A nanobody against an HPt domain-containing protein

A proline stood out at this binding site, its ring placed where an extended loop gave way to a helix. It belonged to the target, an HPt domain-containing protein from Actibacterium atlanticum, and the binder facing it was a nanobody. All structures and binding changes described here were computed predictions, not laboratory observations.

Target sequence: MLWLEDEPLHLDPERMAGFYVDLGEAQAQVAMARSMSALRRKLGRAAMHNANENWNSLARTARSIATIADPLGLSSLSAVARDVARTAEAEDHVALAATMARLERVSDRSFKMMSQMQHF

Starting nanobody: QVQLQESGGGLVQAGGSLRLSCAASEHTGRILVMGWFRQAPGKEREFVAAIWTQFGSTYYADSVKGRFTISRDNAKRTQYLQMSSLKPEDTAVYYCAAIVRFRSRRWRESFTYWGQGTQVTVSS

Predicted structure:
């Protein structure tokens, strides 16, 4: 059973710390902002592919989202994106609708939290 | 240089609640993580809880999960540790700590700024 409202974001703290150690704080924050912009664009494309029933394009876009999210330590976003890719490839339309809804909620919460953090 | 000042410690009966506060002065750099550690007499200091300022992600030691909640008021640069269902084994000096720069992939090793500590005593 998942919390559909206020679902907490999960981070991989070791990956996030490594990200900052490898780049340094200033460069890590710049790279984070650029990665978030890329994620926003791909989430928009995923929504478009879903609406147009382009299941192969949706799966490819979802895998790309997971690839960007993983090294940032965004564990919840990466996991749900992989679920979207899997259900789109399997043409399991009921499960796909559920995983797309989860992707939208998890991404919305991720962006809201990070936007608040950028102003701190 | 970051200065940390704890408050809110005291004596409380088992089963009770207490809220600790930690105010941070900002003289240098951006604080990345705020945390709480504790040290009981004759024991090593142990991790209690942490909150990542940019993401709001929280982490807890297994011994306090479900009983303690960490939060932060970024406008006041203050973090809080709400402690509930307190047990005698929670008795310790509680230290506020901060990471301003990661020095190791084992992120907990990067806490380099520390408060002076506040005593929490839980009587049976």
């Amino acid at each position: 059973m998942l919390w559909l409202e206020d679902e907490p974001l999960h981070l991989d703290p070791e990956r996030m710390a490594g990200f900052y150690v490898d780049l340094g704080e200033a460069q890590a924050q710049v790279a984070m902002a650029r990665s978030m912009s890329a994620l926003r664009r791909k989430l928009g494309r995923a929504a478009m592919h879903n609406a147009n029933e382009n299941w192969n394009s949706l799966a490819r876009t979802a895998r790309s989202i997971a690839t960007i999210a993983d090294p940032l330590g965004l564990s919840s976003l990466s996991a749900v994106a992989r679920d979207v890719a899997r259900t789109a490839e399997a043409e399991d339309h009921v499960a796909l609708a559920a995983t797309m809804a989860r992707l939208e909620r998890v991404s919305d919460r991720s962006f809201k939290m990070m936007s608040q953090m950028q102003h701190f | 240089q970051v200065q940390l000042q704890e408050s809110g410690g005291g004596l409380v009966q088992a089963g009770g609640s207490l809220r600790l506060s930690c105010a941070a002065s900002e003289h240098t750099g951006r604080i990345l993580v705020m945390g709480w550690f504790r040290q009981a007499p004759g024991k090593e200091r142990e991790f209690v809880a942490a909150i990542w300022t940019q993401f709001g992600s929280t982490y807890y030691a297994d011994s306090v999960k479900g009983r303690f909640t960490i939060s932060r008021d970024n406008a006041k640069r203050t973090q809080y540790l709400q402690m509930s269902s307190l047990k005698p084994e929670d008795t310790a000096v509680y230290y506020c700590a901060a990471i301003v720069r990661f020095r190791s992939r084992r992120w907990r090793e990067s806490f380099t700024y520390w408060g002076q500590g506040t005593q929490v005593t839980v009587s049976s």

Residues were numbered sequentially along each chain, not by an antibody scheme. In the starting complex, the binder's W52, Y59 and W107 surrounded that proline, the target's P13. CDR2 also reached the target's L11, M16 and Y20, while CDR3 followed the helix as far as the target's D22. Each round altered the best design so far, called the template.

1. The first round combined W52->F + T53->I + Q54->V in CDR2. W52 had rested on the target's P13 and M16, T53 had grazed M117 and F120, and Q54 had hydrogen-bonded to Y20. The variant seemed, by prediction, to bind about as strongly as the template, which was kept. F52 added the target's L11 and I53 settled against M117, but V54 made only glancing contacts, and the binder's F55 traded L11 for M36. The added nonpolar contact may have offset the lost hydrogen bond.

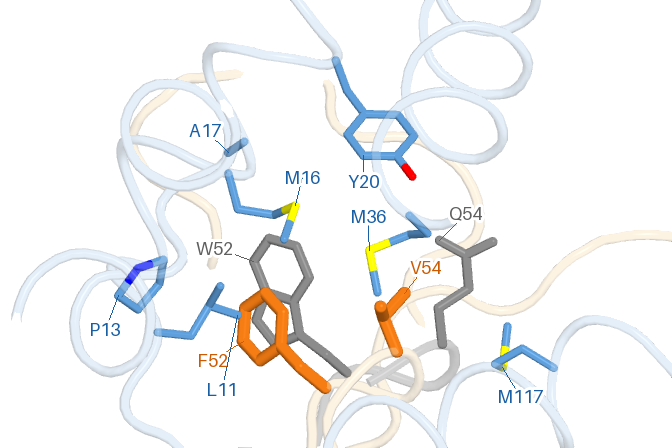
W52->F and Q54->V near the target's L11, P13, M16 and Y20, with old side chains gray, new ones orange and target residues blue. These views use one predicted model apiece and draw its polar contacts as dashes; the text counts only contacts that most of the models share.

2. W52->F + Q54->V + R103->T + R106->N joined two of those changes to the removal of two CDR3 arginines, which had only brushed the target's V21 and E14, respectively. The combination did not move predicted binding, and the template stayed. F52 lay against the target's L11 and P13, and V54 against M16. T103 remained marginal and N106 found no lasting partner. Neither these arginines nor the hydrogen bond to the target's Y20 appeared essential.

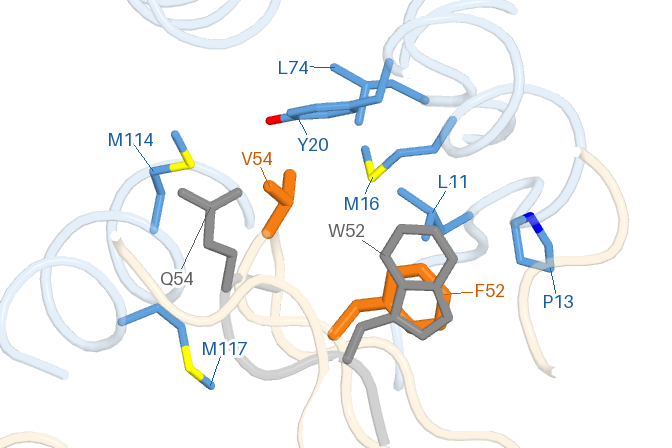
Q54->V and W52->F beside the target's L11, P13, M16 and Y20.

3. S57->D + F102->I + R105->K spanned two loops. S57 had touched the target's L11, F102 had covered A17 and Y20, and R105 had crossed G18 to form a salt bridge with D22. When these changes were modeled, the complex was destabilized, and they were dropped. No reliable binding geometry emerged. Losing the aromatic ring or the arginine's guanidinium group could have been responsible, but the three effects could not be separated.

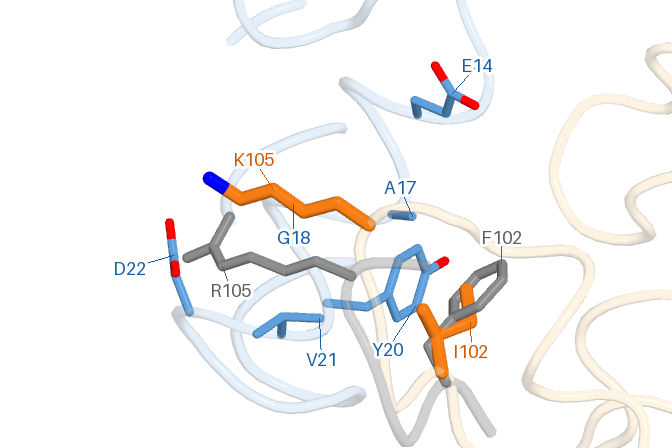
R105->K and F102->I with the target's A17, G18, Y20 and D22.

4. The next set was Q54->D + F55->G + R105->S + S110->N. Q54 and R105 had made polar links to the target's Y20 and D22, F55 had sat among the target's L11, M16, M32 and M114, and S110 had lacked a steady partner. With these introduced, predicted affinity fell, so the template stood. The variant could not be placed with confidence, plausibly because a hydrophobic anchor and a salt bridge had gone at once.

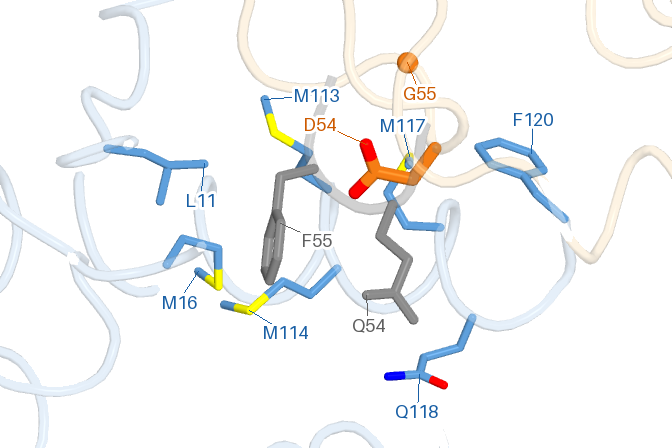
F55->G and Q54->D, overlaid on the template's pose, near the target's L11, M16 and M114.

5. F55->A + G56->N + S57->D rewrote three consecutive CDR2 residues. F55 had occupied its leucine and methionine cluster, G56 had skimmed the target's M113 and M117, and S57 had leaned on L11. This variant was predicted to bind more strongly, and it became the template. D57 lay along the target's L9, H10 and L11 and hydrogen-bonded to their backbone, N56 bonded to the backbone of D6, and A55 lightly touched L9 and L11. Loops often leave backbone NH groups free for a carboxylate to engage. Since S57->D had also been part of the weaker variant in round 3, its value probably depended on its company, and a smaller residue at 55 may have let CDR2 approach the loop.

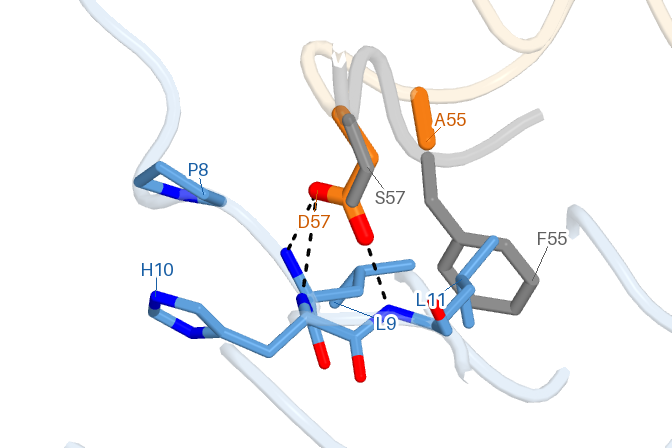
F55->A and S57->D along the target's P8, L9, H10 and L11, with the earlier binder overlaid on the variant's pose.

6. R30->F replaced a CDR1 arginine that had rested against the target's terminal F120. The change made no appreciable difference to computed binding and was not kept. F30 contacted both Q116 and F120 of the target, while the hydrogen bonds between CDR2 and the target's loop rearranged. A phenyl ring apparently served this edge of the site about as well as the long arm of arginine.

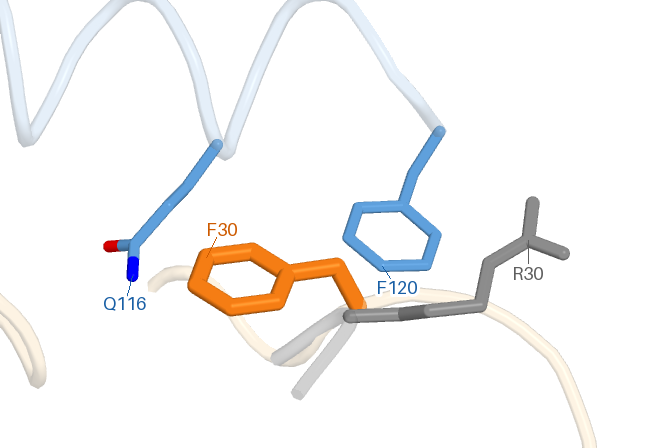
R30->F next to the target's Q116 and F120.

7. F102->W enlarged a CDR3 ring that had been lying on the target's M16 and A17. When it was modeled, the complex was stabilized, and the change entered the template. W102 kept both contacts and extended to the target's P13 and Y20. The broader indole probably helped by spanning successive turns of the helix, where the small A17 left room. Meanwhile, the binder's D57 exchanged its backbone bonds with the target's L9 and H10 for a bond to the H10 side chain.

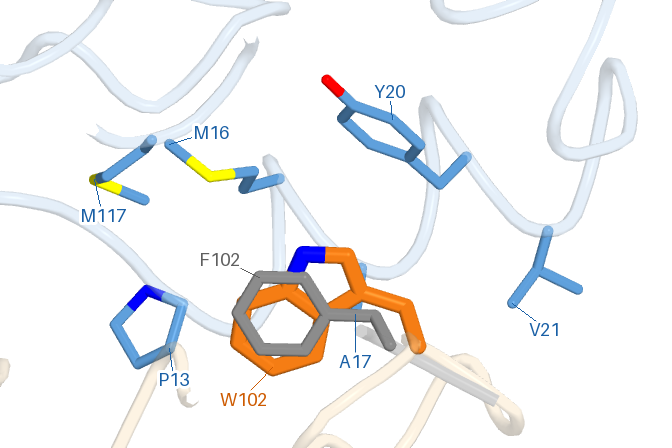
F102->W against the target's P13, M16, A17 and Y20.

8. R105->V removed the CDR3 arginine that had passed over the target's G18 to pair with D22. With valine introduced, predicted affinity fell sharply, and the arginine was retained. The model gave no dependable arrangement for the complex. A short, branched, neutral side chain could supply neither the reach nor the charge, and this single change suggested that R105 was a principal anchor.

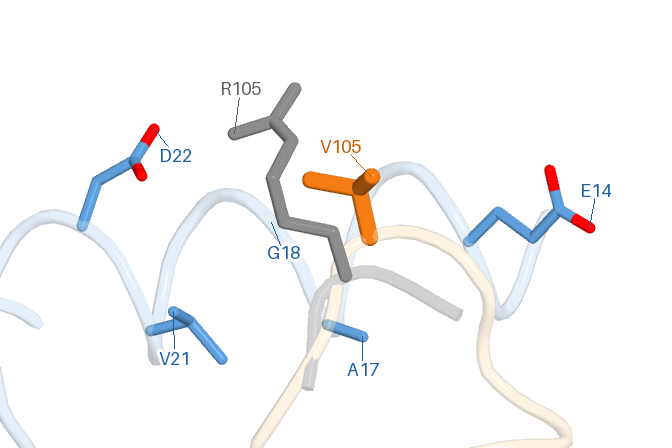
R105->V near the target's G18, V21 and D22.

9. Q54->F altered a CDR2 glutamine that by then lay against the target's Q116 and M117. The modeled variant seemed to bind about as strongly as the template, which remained in place. F54 met the same two residues, so this surface appeared to accept an amide or an aromatic ring with little preference.

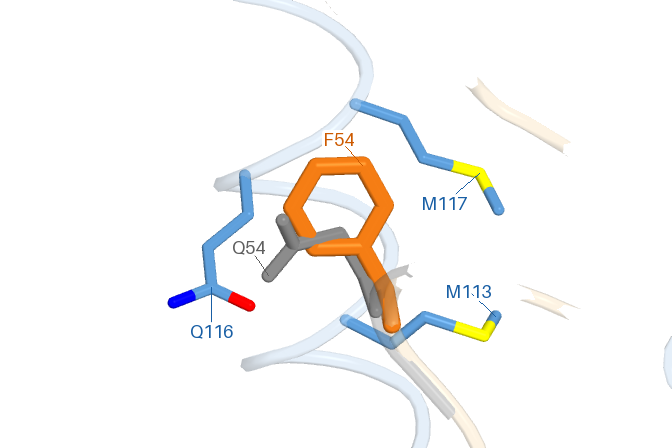
Q54->F beside the target's M113, Q116 and M117.

10. D57->V + Y59->E + R105->S + R106->K involved both CDR2 and CDR3. D57 had bonded to the target's H10 and the backbone of L11, and Y59 had bonded to that backbone while touching P13. R105 had paired with the target's D22, and R106 had grazed E14. The set severely impaired predicted binding and was discarded. V57 made nonpolar contact with the target's L9 and L11, but the other three new residues scarcely reached the surface. Given round 8, losing R105 was a likely contributor, perhaps compounded by the missing hydrogen bonds to the loop.

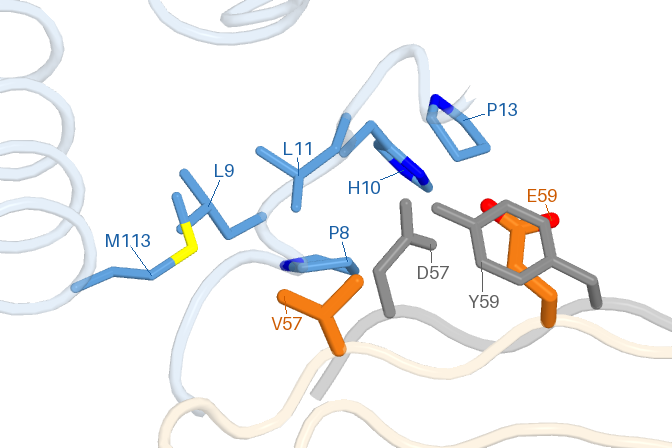
D57->V and Y59->E with the target's L9, H10, L11 and P13.

11. T53->V + Q54->F + W102->F came next. T53 had made no stable contact, Q54 had met the target's Q116 and M117, and W102 had stretched from P13 to Y20. In the model, the stability of the complex was essentially unaffected, and the template was unchanged. V53 stayed off the target, F54 kept the same partners, and F102 covered only A17 and Y20. Round 7 implied a cost for the smaller ring. New hydrogen bonds, from the binder's A55 backbone to the target's R109 and from N56 to the target's D6 backbone, may have compensated.

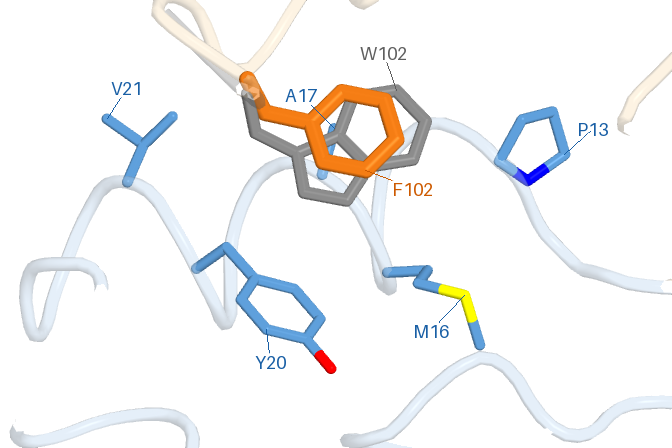
W102->F against the target's P13, M16, A17 and Y20.

12. N56->Y + Y59->F + W102->D + R105->Q replaced four interface residues. N56 had touched the target's P8, Y59 had engaged L11 and P13, W102 had covered the helix face, and R105 had held D22. With these introduced, computed affinity dropped steeply, and none was carried forward. No trustworthy pose was found. A likely explanation was that a carboxylate had been set against a nonpolar patch just as the salt bridge was removed.

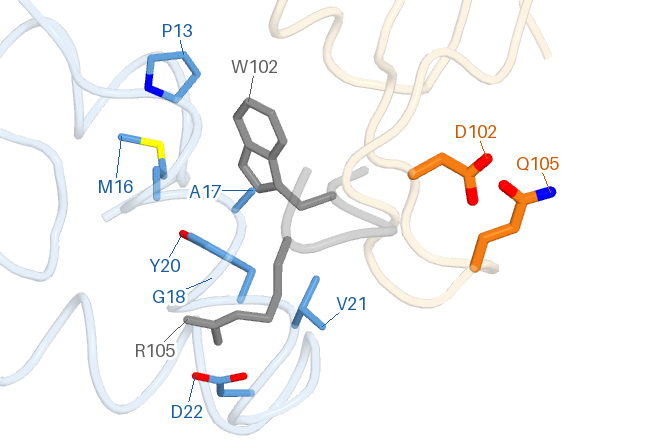
W102->D and R105->Q, overlaid on the template's pose, near the target's M16, A17, Y20 and D22.

13. N56->Y + D57->E + Y59->I + R103->N centered on CDR2. N56, D57 and Y59 had lined the target's P8, H10, L11 and P13, while R103 had brushed V21. The variant was predicted to bind far less strongly than the template and was set aside. E57 preserved the aspartate's contacts and N103 stayed peripheral, but Y56 left the target's P8, and I59 lost the bond to L11 and hardly met P13. A looser hold on the loop may have caused the decline, which occurred even with W102 and R105 present.

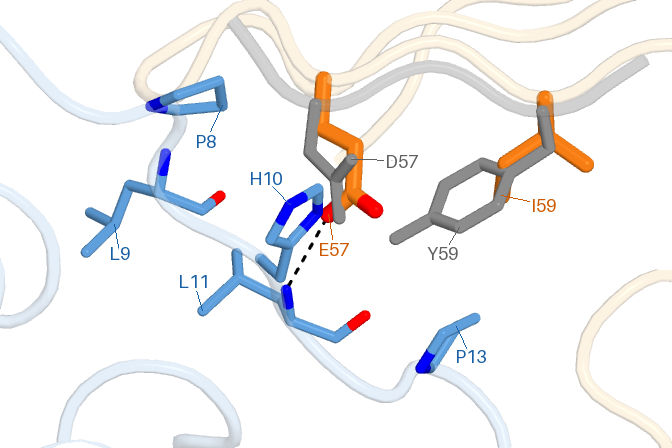
D57->E and Y59->I along the target's H10, L11 and P13.

14. R30->Y + N56->G + S104->Q made one change in each CDR. In this template, R30 had hydrogen-bonded to the target's H119 and the backbone of Q116, N56 had rested on P8, and S104 had skirted A17 and V21. The combination impaired predicted binding and was not adopted. Y30 made no persistent contact, G56 hardly reached the target's P8, and Q104 stayed marginal. Because phenylalanine had been tolerated at 30, lost contact there or at 56 seemed a better explanation than lost charge.

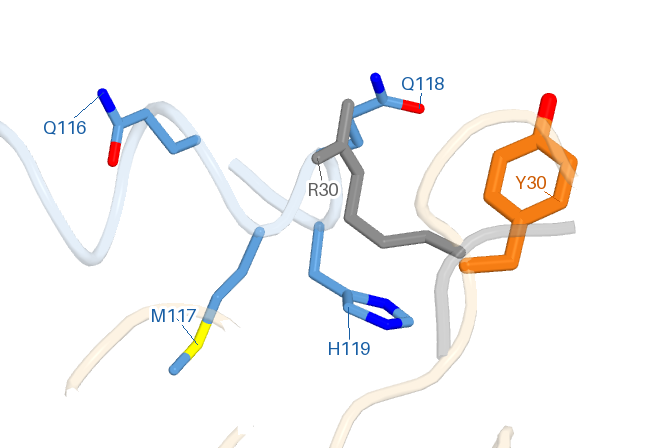
R30->Y near the target's Q116, M117 and H119.

15. W52->F + T53->V + Q54->F + Y59->E fell entirely within CDR2. W52 had contacted the target's L11, P13, M16 and M117, T53 had lacked a partner, Q54 had met Q116 and M117, and Y59 had engaged L11 and P13. When the set was modeled, the complex was stabilized, and the variant became the template. F52 kept the target's L11 and P13, F54 kept Q116 and M117, V53 stayed clear, and E59 only grazed P13. The binder's W102 and R105 also lost their packing against P13 and G18, respectively. These thinner contacts did not explain the gain, and no single change could be credited.

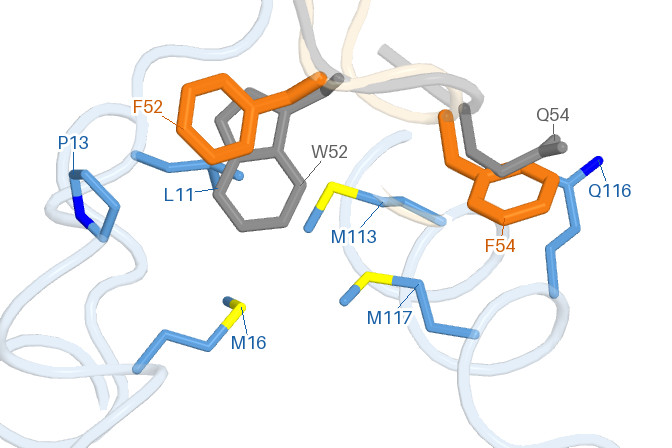
W52->F and Q54->F with the target's L11, P13, Q116 and M117.

That variant was the best design overall, with a confidently modeled interface and far stronger predicted binding than the start. It carried W52->F + T53->V + Q54->F + F55->A + G56->N + S57->D + Y59->E + F102->W, accumulated in rounds 5, 7 and 15.

Final nanobody: QVQLQESGGGLVQAGGSLRLSCAASEHTGRILVMGWFRQAPGKEREFVAAIFVFANDTEYADSVKGRFTISRDNAKRTQYLQMSSLKPEDTAVYYCAAIVRWRSRRWRESFTYWGQGTQVTVSS

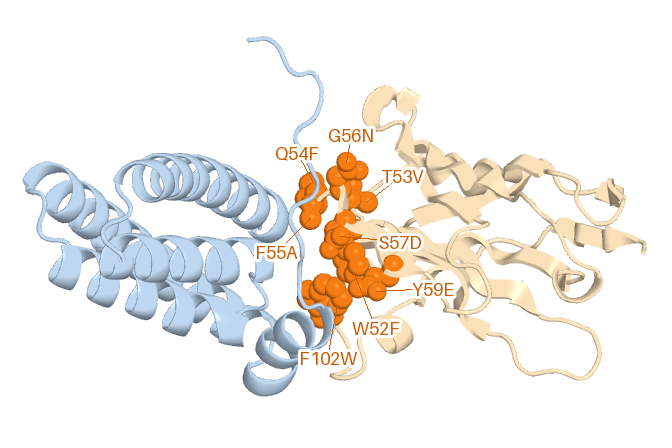
The whole final complex, with the target pale blue, the binder pale orange and the side chains that differ from the start as orange spheres.

The predictions favored a binder that held both the target's helix and the loop before it. On the helix, the clearest preferences were arginine at binder position 105, reaching the target's D22, and a broad aromatic at 102, preferably tryptophan, over M16, A17 and Y20. An aromatic at 52 and the unvaried W107 flanked the target's P13. Along the loop, the binder's A55, N56 and D57 were favored as a group, with the A55 backbone and the D57 carboxylate supplying hydrogen bonds in the final model. Near the target's Q116, M117 and F120 there was more latitude: alongside the unvaried L32, binder position 30 accepted arginine or phenylalanine, and 54 glutamine or phenylalanine.

The main thing to avoid was replacing R105, since every variant lacking it had weaker predicted binding. Nonaromatic residues at 102 and departures from the N56 and D57 pair were also disfavored, although only in combinations. Such evidence called for care, because Y59->E appeared both in a far weaker variant and in the design predicted to bind best.